Target sequence (ribulose-phosphate 3-epimerase, Terrabacteria group, possibly a single domain): MIKIAPSILSADFSRLGEQVEMLEKGGADYIHIDIMDGHFVPNLTFGPIVVKAIRNRTQLPFDVHLMMTNPMDYIDGFFLGRG

Starting binder (an 86-residue minibinder): RPSPPVTLPLDGSARVRLRPGEPLRVRLGDSPRSRAILHLERVRRPERVRFPMFAPDGTLVQVEARITPRPDGLTAELRSRVLRPL

Predicted complex (target, then binder):
Amino acid sequence: MIKIAPSILSADFSRLGEQVEMLEKGGADYIHIDIMDGHFVPNLTFGPIVVKAIRNRTQLPFDVHLMMTNPMDYIDGFFLGRG
Amino acid sequence: RPSPPVTLPLDGSARVRLRPGEPLRVRLGDSPRSRAILHLERVRRPERVRFPMFAPDGTLVQVEARITPRPDGLTAELRSRVLRPL
């Protein structure tokens, strides 16, 4: 069994919904989403608002990778209502 | 011990050996932003998959992976093709 999770980290963020759809059409099994908070790693990427904005652009599950110092404080924001 | 990603050149190829249960981590070109993870579970025969990635400049890239079982793990052979609009 092979499952594939390409990252959106280098996608064109001005067209992120379309970019997610391209990954699904191209054969991805998951959308890999790197969440970086600027403290655990020296980079800052996305918050729950962005994840929510793209949830309905695909039927694929999201593979959310939390790279942050206090991930438990944000679990509900990233996963609640994803269903 | 997470394994380092395999670097797959744009319009190029790469080959890597994986231990049993080890995910394949792919980095496209020289950018840490262009990556994918393949979960390889119970691969008992040669398999070929095609999947998309974004190049460092946001261009869509098709990757073909050929996964071959070995007694001590798997061999992954990767090839990338940048998809350019005409």

The site comprised the target's N-terminal segment, from Met1 to about Ala11, and a nearby helix bearing Gln19, Met22, Leu23 and Gly26. The binder's fourth strand lay along this segment, with residues 35, 37 and 39 making backbone hydrogen bonds to target Ser7, Ala5 and Lys3. Its fifth strand packed against target Ile2, Ile4 and the helix.

All structures were modelled, and every effect came from comparing computed interfaces, without any measurement. Each trial altered the best design so far, called the incumbent.

## Trial 1: positions 41 and 52

Adding Glu41→Pro/Pro52→Val to the binder was predicted to make binding tighter. In its loop, Pro41 kept the packing on target Met1 but lost the backbone hydrogen bond to it. On the fifth strand, Val52 gave up contact with target Leu23 and gained a backbone hydrogen bond with target Gly26, plausibly because valine has the amide hydrogen that proline lacks. Although three hydrogen bonds to target Leu9 and Ser10 also disappeared, the pair was carried forward.

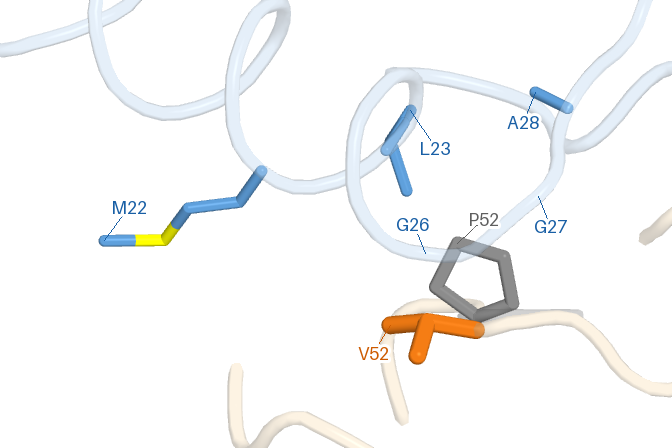
Pro52→Val near target Leu23 and Gly26, with the old side chain in gray, the new one in orange and target residues in blue. Throughout, dashed lines are the polar contacts of just the one model drawn; the text follows the consensus of the predictions, so the two can differ.

## Trial 2: positions 47 and 51

Relative to the incumbent, Glu47→Tyr/Phe51→Thr was predicted to bind far worse. These fifth-strand positions still touched target Ile2 and Ile4, respectively, but binder Leu40 and Val43 left target Ile2, and Val52 lost its hydrogen bond. A small, polar threonine may have covered target Ile4 poorly, though the tyrosine could also have been responsible.

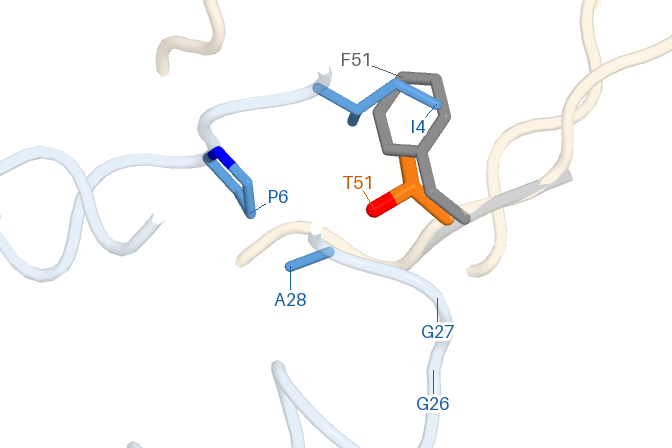
Phe51→Thr beside target Ile4, Pro6 and Gly26.

## Trial 3: positions 35 and 53

With Arg35→Glu/Met53→Ile, modelled binding got worse. Glu35 kept the backbone bond with target Ser7 but lost the salt bridge to target Asp34, placing like charges near each other. Ile53, on the fifth strand, only grazed target Leu23, whereas methionine had also brushed target Pro6. Charge repulsion was a plausible cause, but the two effects could not be separated.

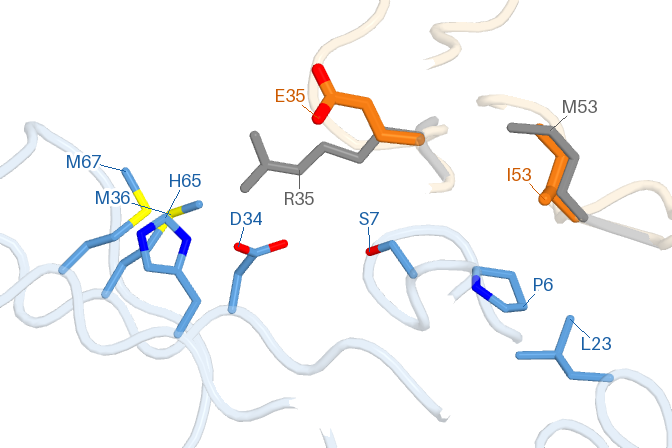
Arg35→Glu/Met53→Ile among target Pro6, Ser7, Leu23 and Asp34.

## Trial 4: positions 35 and 36

Where Arg35→His/Ala36→Thr was made, predicted affinity was about preserved. His35 replaced the salt bridge with a hydrogen bond to target Asp34 and packed on target Ser7. Thr36 added target Ala5 to alanine's contact with target Pro6, while binder Leu60 parted from target Met22. These exchanges apparently balanced, and the incumbent stood.

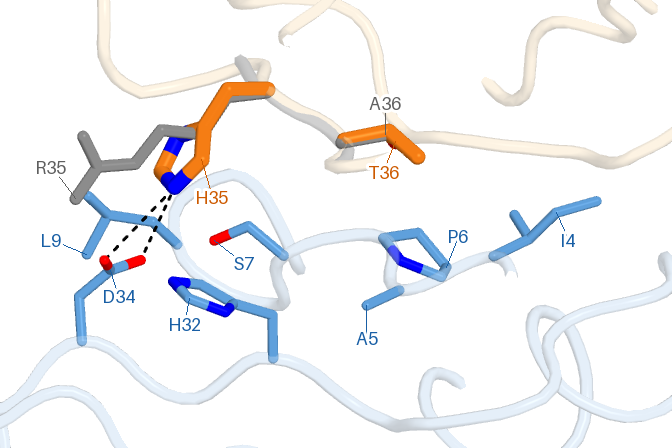
Arg35→His/Ala36→Thr with target Ala5, Pro6, Ser7 and Asp34.

## Trial 5: position 60

Leu60→Phe was expected to weaken binding. Both side chains packed on target Met22 from the sixth strand, and binder Ser34 even regained a hydrogen bond to target Ser10, so the contacts did not explain the decline. A rigid ring may have fitted the helix less well than leucine.

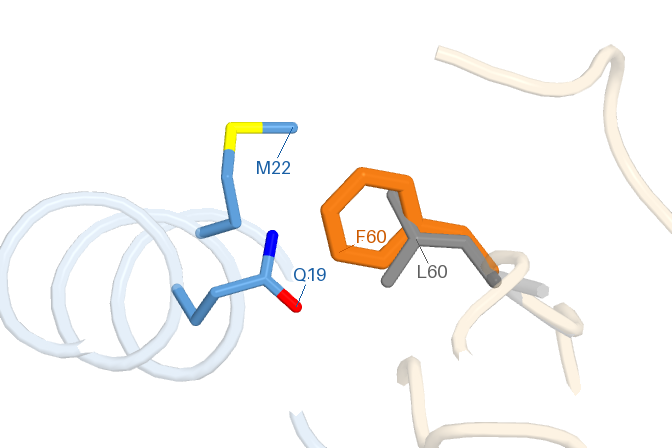
Leu60→Phe next to target Gln19 and Met22.

## Trial 6: positions 33 and 39

Compared with the incumbent, Arg33→Glu/His39→Phe was predicted to bind better. Glu33, in the loop before the fourth strand, added packing on target Ser10. Phe39 kept histidine's backbone bond and packing with target Lys3, whose aliphatic stem can accommodate a nonpolar ring. Binder Ser34 and Phe54 recovered hydrogen bonds to target Ser10, and Phe54 reached target Ile8. The gain may have come from this closer fit, and both substitutions were kept.

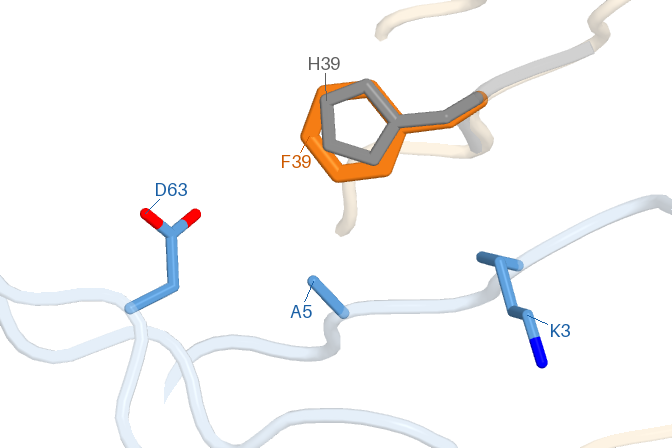
His39→Phe alongside target Lys3, Ala5 and Asp63.

## Trial 7: positions 36 and 52

For Ala36→Thr/Val52→Pro, computed binding became much worse. Thr36 again touched target Ala5 and Pro6. Pro52 recovered contact with target Leu23 but forfeited the backbone bond with target Gly26, and binder Asp57 and Gly58 lost theirs with target Ser10. Since Thr36 had been tolerated in trial 4, albeit with another partner, proline was the likelier cause.

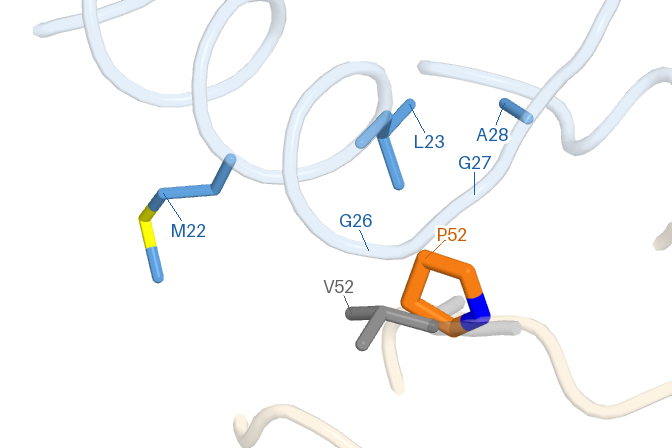
Val52→Pro facing target Leu23 and Gly26.

## Trial 8: position 53

With Met53→Tyr, predicted affinity fell steeply. Tyrosine packed on target Pro6, which methionine had only brushed, but binder Phe54 lost target Ile8 and Asp57 lost its backbone bond with target Ser10. The bulky ring may have gained its contact by displacing the neighbouring segment.

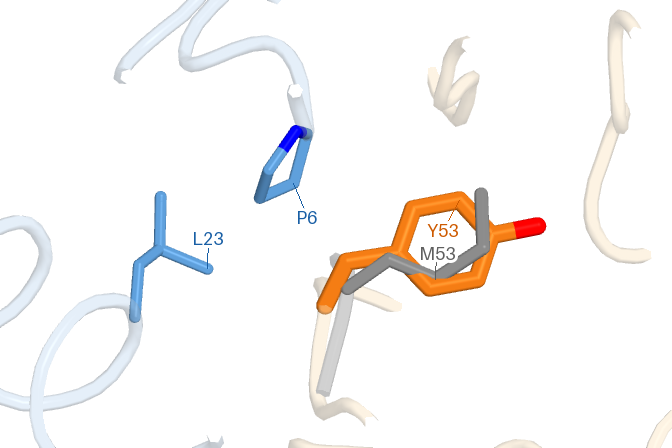
Met53→Tyr near target Pro6 and Leu23.

## Trial 9: position 35

Introducing Arg35→Phe was predicted to make little difference. Phenylalanine retained the backbone bond with target Ser7 and traded the salt bridge for packing on target Ser7 and His32. The salt bridge thus appeared replaceable, as it had with histidine, although the incumbent kept its arginine.

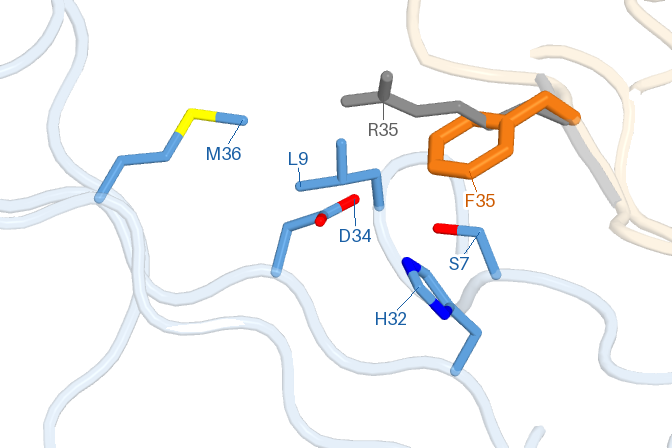
Arg35→Phe among target Ser7, His32 and Asp34.

## Trial 10: position 56

Relative to the incumbent, Pro56→Asp was expected to bind about the same. Both residues, at the end of the fifth strand, made only glancing contact with target Ser10, which may explain the tolerance. A new hydrogen bond from the backbone of binder Gly58 to target Gln19 brought no evident benefit, and proline remained.

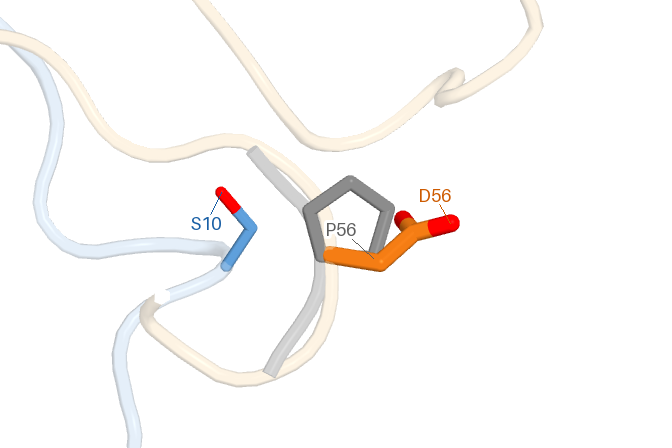
Pro56→Asp close to target Ser10.

## Trial 11: position 57

In the case of Asp57→Arg, modelled binding improved. This loop position kept its backbone bond with target Ser10, and binder Gly58 bonded to target Gln19. That same bond had appeared without benefit in trial 10, so the contacts left the gain unexplained. A positive charge may have suited the surroundings, which included target Asp12. Arg57 joined the incumbent.

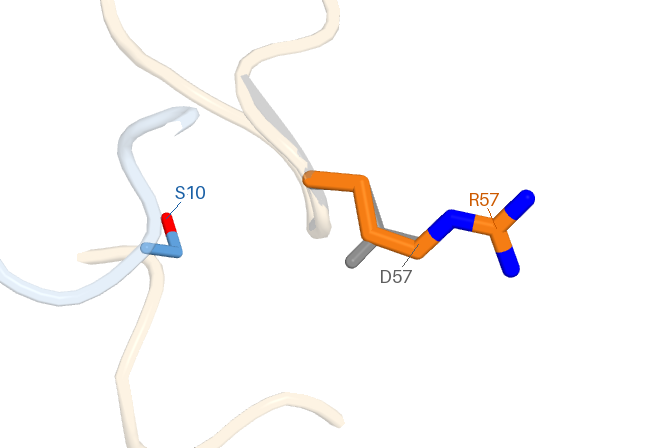
Asp57→Arg beside target Ser10.

## Trial 12: positions 36 and 41

Where Ala36→Glu/Pro41→Asp was made, computed affinity dropped sharply. Asp41 restored the backbone bond with target Met1 but no longer packed on it. Glu36 stayed on target Pro6 and reached target Ser7, bonding to its backbone, while binder Arg35 lost its own backbone bond there and Phe54 lost the one to target Ser10. The long, charged glutamate may have disturbed the strand pairing, though it was not tested alone.

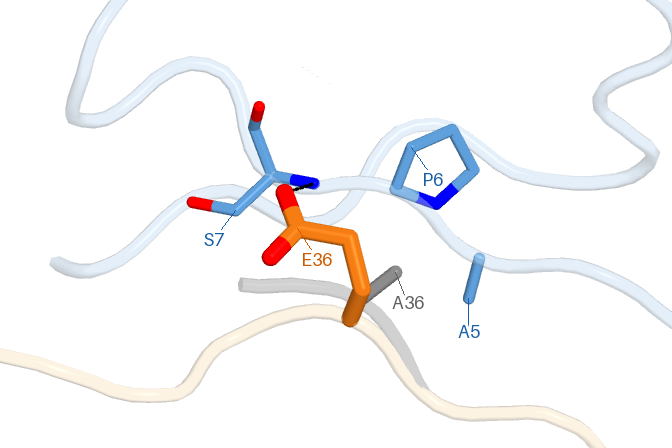
Ala36→Glu against target Ala5, Pro6 and Ser7.

## Trial 13: positions 36 and 54

Adding Ala36→Leu/Phe54→Gln was expected to loosen binding. Leu36 spread across target Ile4, Ala5 and Pro6. Gln54 formed hydrogen bonds with target Gln19 and kept most of the old packing, but lost target Ile8 and the backbone bond to target Ser10. Polar bonds may have been a poor exchange for a ring on this partly hydrophobic surface, or leucine may have crowded the strand.

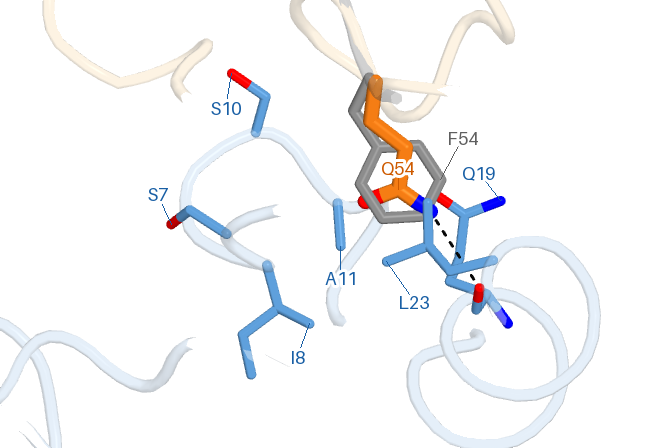
Phe54→Gln amid target Ile8, Ser10, Ala11, Gln19 and Leu23.

## Trial 14: positions 60 and 67

Against the incumbent, Leu60→Thr/Ile67→Glu was predicted to bind far worse. On the sixth strand, the shorter Thr60 scarcely reached target Met22, and Glu67 set a charge against target Ile2, from which binder Val43 withdrew. Both substitutions put polar groups on hydrophobic partners, and either could have accounted for the loss.

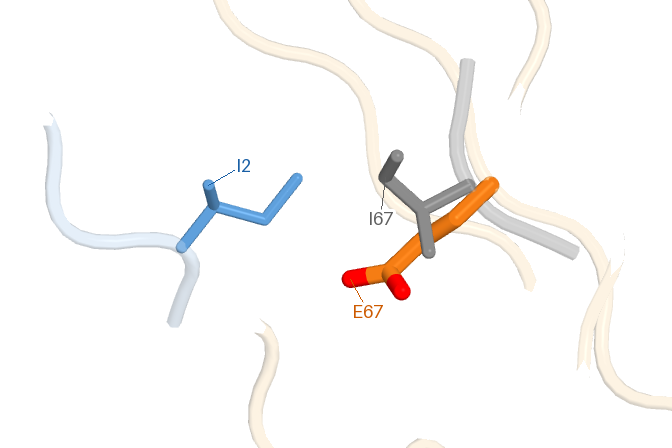
Ile67→Glu next to target Ile2.

## Trial 15: positions 33 and 38

With Glu33→Arg/Leu38→Ala, predicted binding stayed about where it was. Arg33 lost packing on target Ser10 but gained a backbone bond with it. Ala38, like leucine, lay only lightly against target Lys3 and Ile4. The result suggested that neither the charge at 33 nor the bulk at 38 mattered much, and the pair was not adopted.

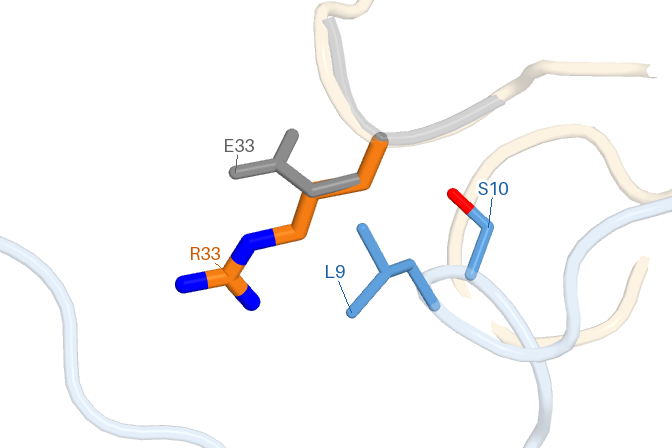
Glu33→Arg by target Leu9 and Ser10.

## Trial 16: positions 39 and 40

Under Phe39→Asp/Leu40→Ile, modelled affinity was essentially preserved. Asp39 stopped packing on target Lys3 but kept the backbone bond, and its charge may have complemented the lysine. Ile40 stayed on target Ile2, which gained contact with binder Pro41 and lost Val43 and Glu47. The ring at 39 seemed dispensable in this pairing, but the incumbent was unchanged.

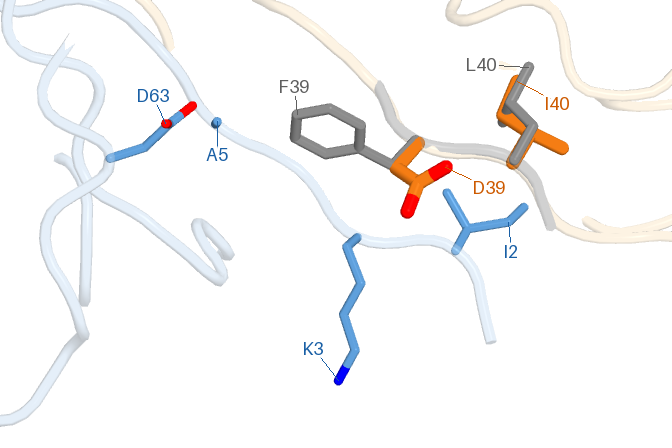
Phe39→Asp/Leu40→Ile with target Ile2, Lys3 and Asp63.

## The resulting design and the target's preferences

The best design was the incumbent from trial 11, carrying Arg33→Glu/His39→Phe/Glu41→Pro/Pro52→Val/Asp57→Arg. It was predicted, with a confidently modelled interface, to bind far better than the starting binder.

Final sequence: RPSPPVTLPLDGSARVRLRPGEPLRVRLGDSPESRAILFLPRVRRPERVRFVMFAPRGTLVQVEARITPRPDGLTAELRSRVLRPL

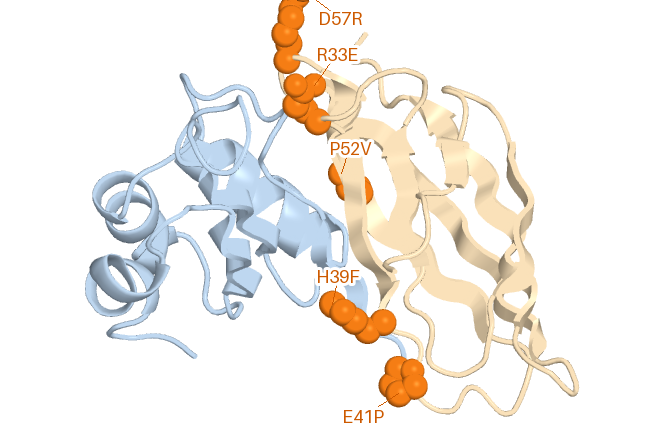
The whole final complex, with the target in pale blue, the binder in pale orange and the side chains that differ from the start as orange spheres.

The predictions favored an interface built on backbone hydrogen bonds: binder positions 35, 37 and 39 to target Ser7, Ala5 and Lys3, position 52 to target Gly26, and positions 57 and 58 to target Ser10. Around these they favored hydrophobic cover, with Leu40, Val49 and Ile67 on target Ile2, Phe51 on target Ile4, Phe54 between target Ile8 and the helix, and Leu60 on target Met22. Much of that evidence came from paired substitutions. Single substitutions supported arginine over aspartate at 57, methionine over tyrosine at 53 and leucine over phenylalanine at 60.

Binder position 35 accepted arginine, histidine or phenylalanine, position 36 appeared to suit a small side chain, and positions 33, 38, 39 and 56 seemed permissive. The features to avoid, as far as the models indicated, were proline at 52, an acid at 35 facing target Asp34, large residues at 36 or 53, and polar replacements at 51, 54, 60 or 67.